How does a helical binder grip a surface made largely of loops, where small hydrophobic patches lie among charged side chains and exposed backbone? That is the problem posed by this site on the BAH domain of human DNA (cytosine-5)-methyltransferase 1. Nothing here has been assayed: every structure and every effect on binding is a model's prediction.

Our target: ETLEVGDCVSVIPDDSSKPLYLARVTALWEDSSNGQMFHAHWFCAGTDTVLGATSDPLELFLVDECEDMQLSYIHSKVKVIYKAPSENWAMEGGMDPESLLEGDDGKTYFYQLWYDQDYARFESPP

Our starting binder, 90 residues long: SKEMEAFLENTKEILKTLLARLIYYFKKRGSKYSKEEIREKFKERKKEIEDFAEKQYKESKKKGETDKQAMKKVLKRIKKTRKEFIKENQ

Predicted complex (target, then binder):
Amino acid sequence: ETLEVGDCVSVIPDDSSKPLYLARVTALWEDSSNGQMFHAHWFCAGTDTVLGATSDPLELFLVDECEDMQLSYIHSKVKVIYKAPSENWAMEGGMDPESLLEGDDGKTYFYQLWYDQDYARFESPP
Amino acid sequence: SKEMEAFLENTKEILKTLLARLIYYFKKRGSKYSKEEIREKFKERKKEIEDFAEKQYKESKKKGETDKQAMKKVLKRIKKTRKEFIKENQ
């Protein structure tokens, strides 16, 4: 199975009772000391935001966190799709995630918003 | 002060987002309450949090705490209110 820049991946957290960590692969390289490497740009799960249990388990948030990781840490490739928020998303109660996913395969996630972790502010992506 | 007004406005924006997601949450779970009813039920909690945020900002600045430190405390209160509101309106 091949991995390309722009693909999204899952990583199993140390606490296996928690949801998978999800990232976009933004770079790939080989390091003579560390082997095959990638740059992970992390998504944030809704449970890690002020939304808590009101968040959809398939909804992710864009955050400004990244790190280098060994390719061996990848659990699987996953799909992450962009769903543009409606013009009045704050008044409409958000999107119905069941209508977004045909034949839920447990690997298809979506994002709509940026999340400012310092101020817990949700923003539309550009 | 302009800084306090920005802090309070940020708090209001967080609550707007939370309310939208609470409406979604209850709708998905088959709640009998309409969007308008959920908004009305949350109105008192929104005001309580906004009042708390103003008090917390003032207290934090007296202690020399940063805006981020003050917001962390407001977020803890918002999370508690979210849990209580869900429990009360299931």

The binder presents helices 1 and 3 to the site. Each variant is built on, and compared with, the best design so far, which we call the reference.

We begin with L75I, in helix 3, where leucine rests against the target's A120. With this change, the binder is predicted to bind far more avidly. Isoleucine touches target Y119 as well, so branching nearer the backbone probably fits this loop better. This becomes the reference.

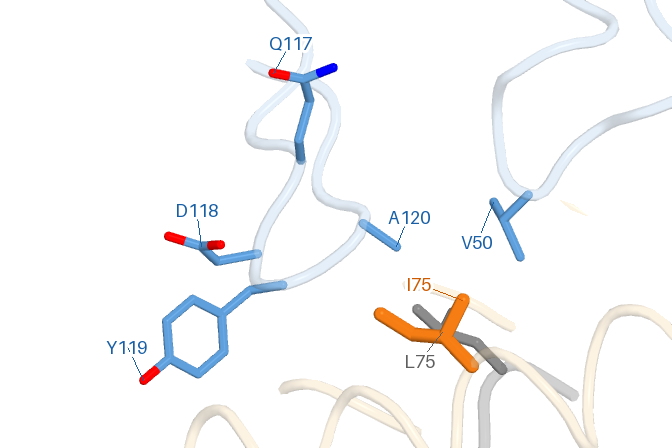
L75I beside target V50, Y119 and A120, with the old side chain gray, the new one orange and target residues blue. Dashes in these pictures mark polar contacts in a single prediction; the text goes by what most predictions agree on, which may be fewer bonds.

E13W and K79L replace residues touching target R121 and V50, respectively. Modelled recognition is far poorer. Tryptophan reaches target W89 and A90, and leucine keeps V50, but binder I78 loses its hold there. The bulky ring may disturb the fit, though we cannot separate the changes.

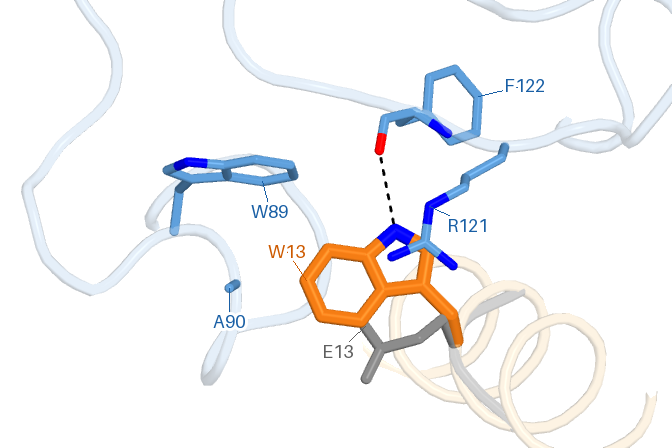
E13W with target W89, A90, R121 and F122.

Now take I14K and R21Y, in helix 1. The isoleucine contacts target V50 and A120; the arginine lies against L51 and forms a salt bridge with E59. This variant is expected to bind far less tightly. No reliable pose emerges, but burying a charge and removing a salt bridge are both plausible costs.

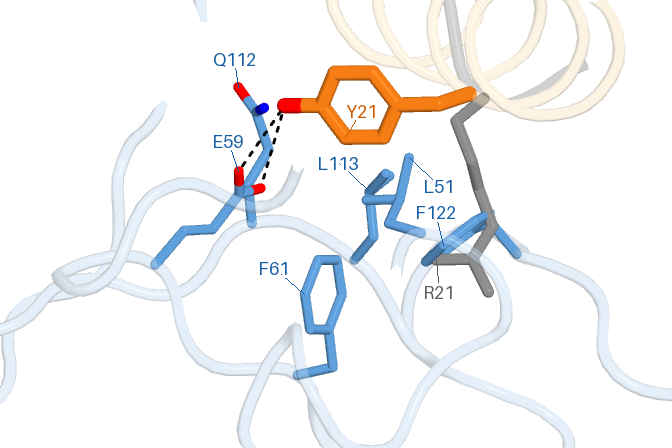
R21Y with target L51, E59 and F122.

M71N and I75H alter two residues touching target Y119. Carrying them, the binder is predicted to attach far less firmly. Both newcomers hydrogen-bond to the Y119 backbone, while binder N10 loses its own bond there. Polar groups may be poor substitutes for hydrophobic packing here.

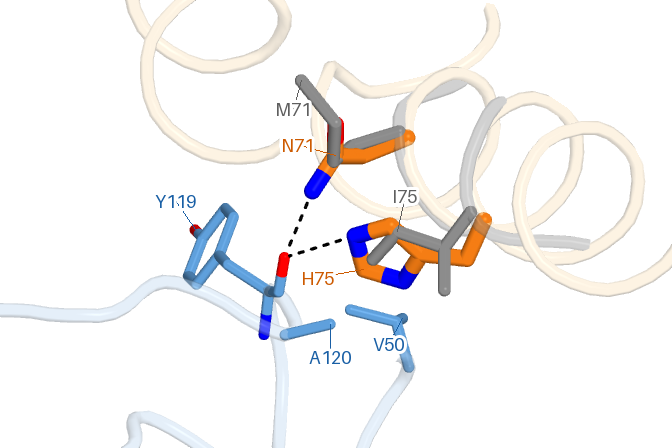
I75H and M71N with target V50, Y119 and A120.

Consider R21L, Y24L and R82W. Binder R21 pairs with target E59, Y24 has no stable partner, and R82 hydrogen-bonds to the target's V50 backbone. Predicted binding is much weaker. The leucines find hydrophobic partners and tryptophan meets target L51 and T54, but the binder shifts, losing N10's backbone bond along with the salt bridge. New packing apparently fails to compensate.

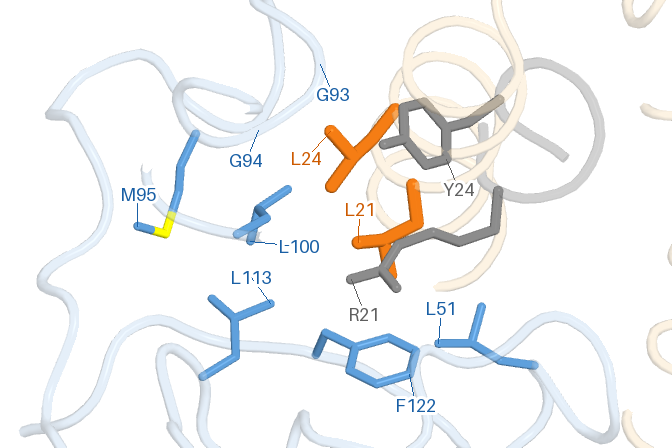
R21L and Y24L with target L51, G93, G94, L100 and F122.

E13K, I78M and R82L change residues touching target R121, V50 and the loop from V50 to T54, respectively. Computed recognition is poorer. Methionine keeps V50, leucine keeps only T54, and lysine has no lasting contact, perhaps because R121 repels it.

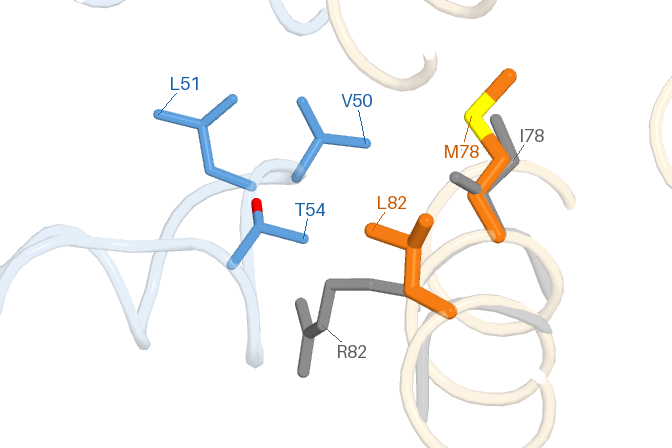
R82L and I78M with target V50, L51 and T54.

R21H and Y25V replace the partner of target E59 and a ring lying on target A53 and T54. We expect this variant to bind far less tightly. Its placement is uncertain, but the shorter side chains may fall short of those partners.

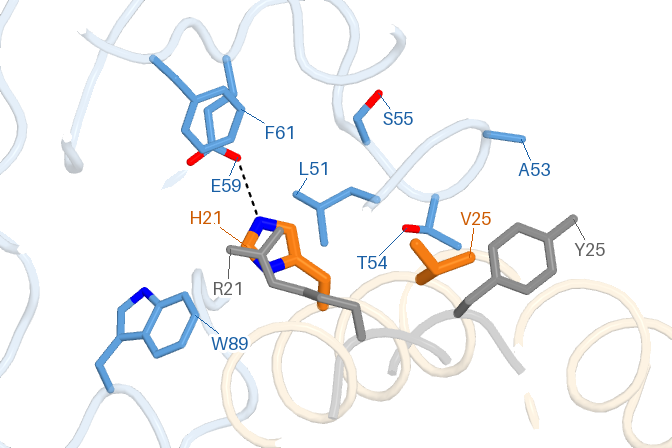
R21H and Y25V with target L51, A53, T54 and E59.

D67T changes an aspartate that only grazes target Y119. The binder is predicted to attach about as firmly. Threonine also just brushes Y119, suggesting a peripheral position. The reference stays.

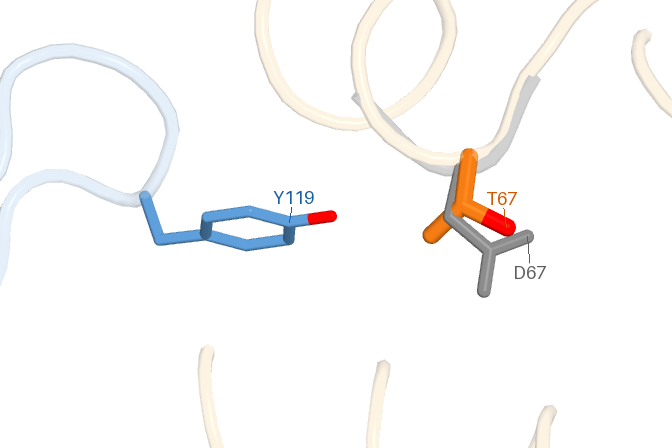
D67T beside target Y119.

K61M replaces a helix 2 lysine with no regular target contact. With it, the modelled binder binds much as before. Methionine finds no partner either, which probably explains the indifference, and we keep the reference.

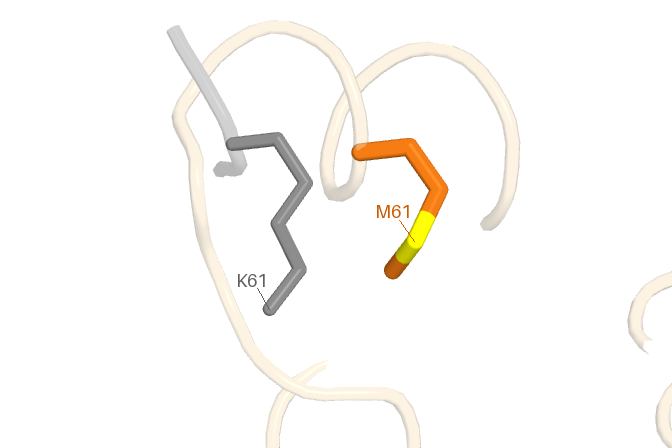
K61M, with no target residue near enough to draw.

Next come T17I and K72R. The threonine touches target F122; the lysine has no settled contact. Predicted recognition is better, and both changes join the reference. Isoleucine spans target W89, A90 and F122, while arginine remains unengaged. A hydrophobic side chain suiting this aromatic patch is the likelier cause, though neither change is tested alone.

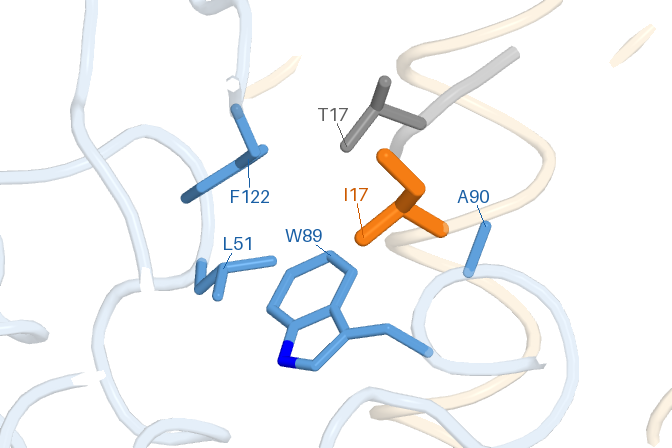
T17I with target L51, W89, A90 and F122.

A20D, I23V and Y24L arrive together. The alanine skims target A90 through G93, the isoleucine has no consistent partner, and the tyrosine grazes target M95. This variant is computed to bind more tightly and becomes the reference. Aspartate settles against target A90 and M91, while valine and leucine touch only lightly. Binder R21 gains target W89 and a hydrogen bond to the A90 backbone, so the trio may seat helix 1 better.

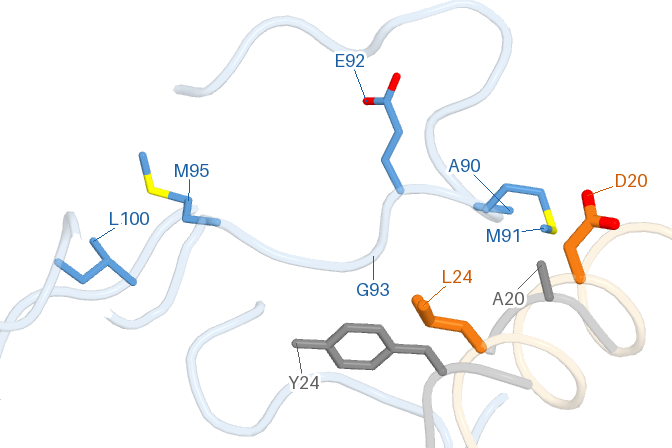
Y24L and A20D with target A90 through G93 and M95.

N10I replaces an asparagine that hydrogen-bonds to the target's Y119 backbone and touches R121. Carrying it, the binder is expected to attach far less firmly. Isoleucine still touches R121, but its side chain cannot hydrogen-bond, which likely accounts for the loss.

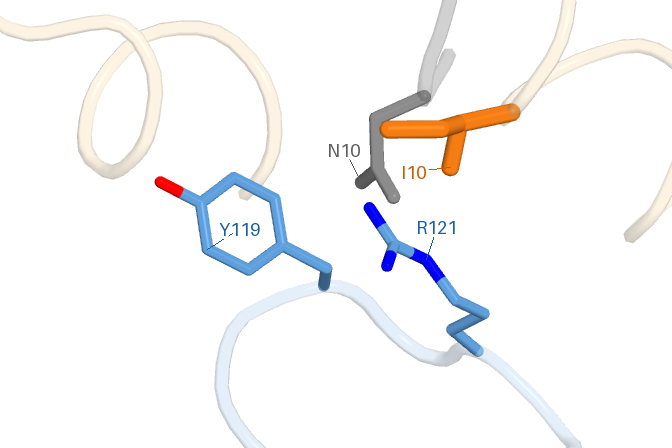
N10I with target Y119 and R121.

K61M and D67T return alongside K79A. Of the old residues, only K79 makes a substantial contact, with target V50. Predicted binding is about the same, and the reference stands. Alanine gives up V50 while threonine hydrogen-bonds to target Y119; these effects may be small or may cancel.

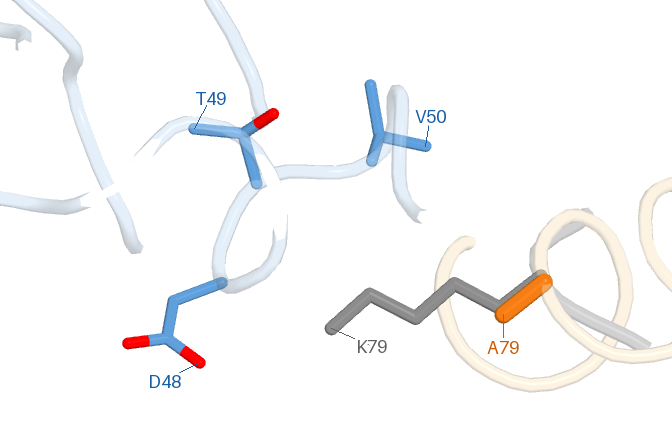
K79A with target D48, T49 and V50.

L24Y and I75L restore two starting residues. Binder L24 skims target A90 through G93, and I75 contacts target Y119 and A120. Modelled recognition is far poorer. Tyrosine adds contacts around target W89, but binder I17 loses that ring, and L75 trades target Y119 for V50. This fits the earlier preference for isoleucine at 75, though tyrosine may contribute.

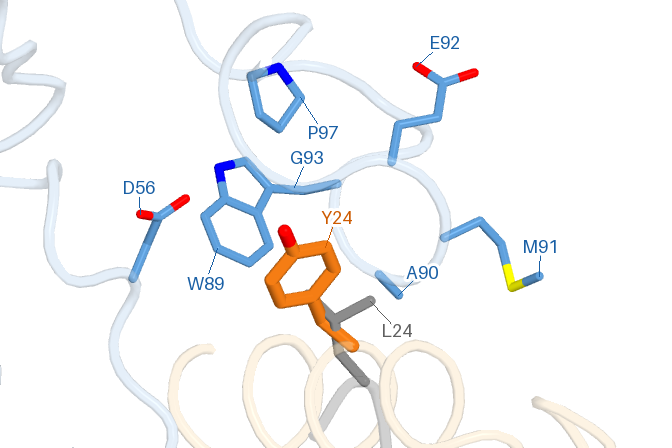
L24Y with target W89, A90, E92 and G93.

R82V removes the arginine that bonds to the target's V50 backbone and lies along L51, G52 and T54. This variant is predicted to bind about as tightly, leaving the reference unchanged. Valine scarcely reaches T54, but contacts gained elsewhere, including a salt bridge from binder K28 to target D56, may compensate.

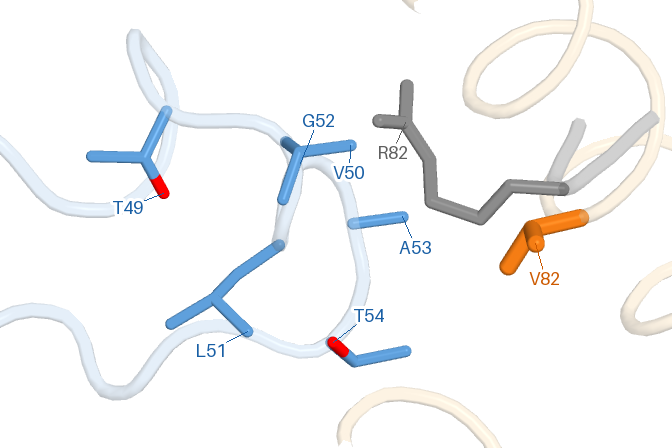
R82V with the target loop from T49 to T54.

Take L24T, K79A and K83D. The leucine brushes target A90 through G93, binder K79 touches target V50, and K83 has no fixed partner. The binder is expected to attach with similar firmness, so the reference holds. Threonine hydrogen-bonds to the target's M91 backbone, while alanine and aspartate stay unengaged. These positions appear fairly tolerant.

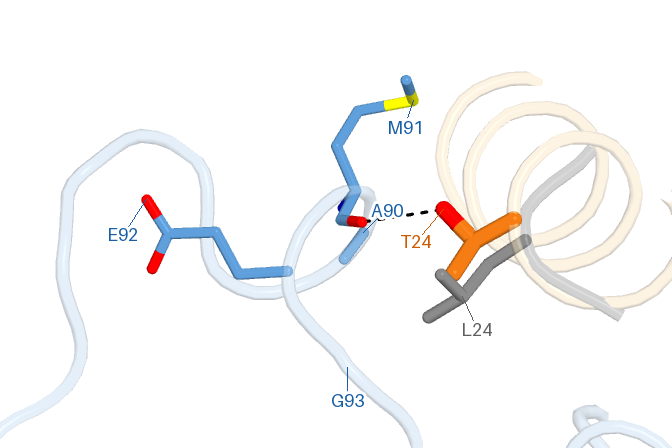
L24T with target A90, M91, E92 and G93.

D20V and M71W replace the aspartate against target A90 and M91 and the methionine against Y119. With these, the binder is predicted to bind far less avidly. Valine moves to target E92 and G93; tryptophan bonds to the Y119 backbone, and binder N10 loses its bond there. The variant containing M71N shows the same exchange, suggesting that displacing N10 is costly, though either change could be responsible.

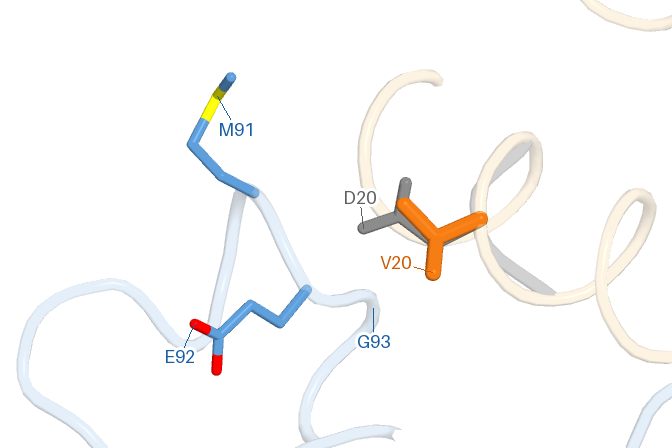
D20V with target M91, E92 and G93.

The best design overall carries T17I, A20D, I23V, Y24L, K72R and L75I. Its modelled interface is confident, and its predicted binding is far better than the starting binder's.

Its sequence: SKEMEAFLENTKEILKILLDRLVLYFKKRGSKYSKEEIREKFKERKKEIEDFAEKQYKESKKKGETDKQAMRKVIKRIKKTRKEFIKENQ

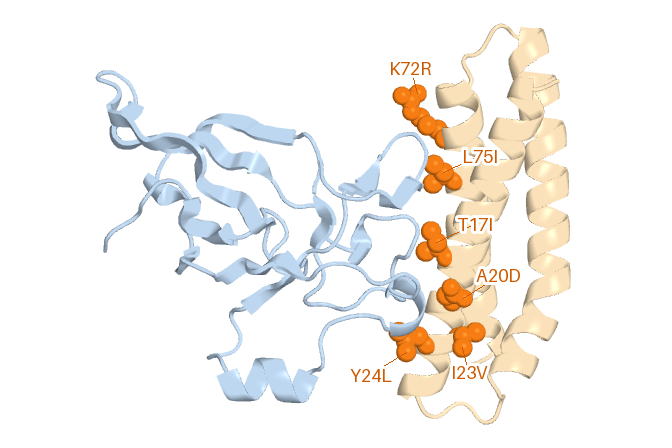
The final complex, with the target pale blue, the binder pale orange and side chains that differ from the start as orange spheres.

So what does this target want? Around its Y119 and A120, the predictions favor a hydrogen-bonding asparagine at binder position 10 and isoleucine at 75, the two preferences supported by single changes. Combined changes suggest keeping hydrophobic I14 and M71 beside them. Along helix 1, they favor isoleucine at 17 against target W89 and F122, arginine at 21 to reach target L51 and E59, and the binder's D20, V23 and L24 as a group. Binder Y25 and I78 cover the target loop from V50 to T54, while positions 61, 67, 79, 82 and 83 each accept at least one substitution.

The predictions argue against removing or displacing N10's backbone bond. Less directly, they disfavor replacing binder R21, putting lysine or tryptophan at 13, or introducing polar side chains at 14, 71 and 75. Extra contacts alone are a poor guide, since several variants gain them and still lose predicted affinity.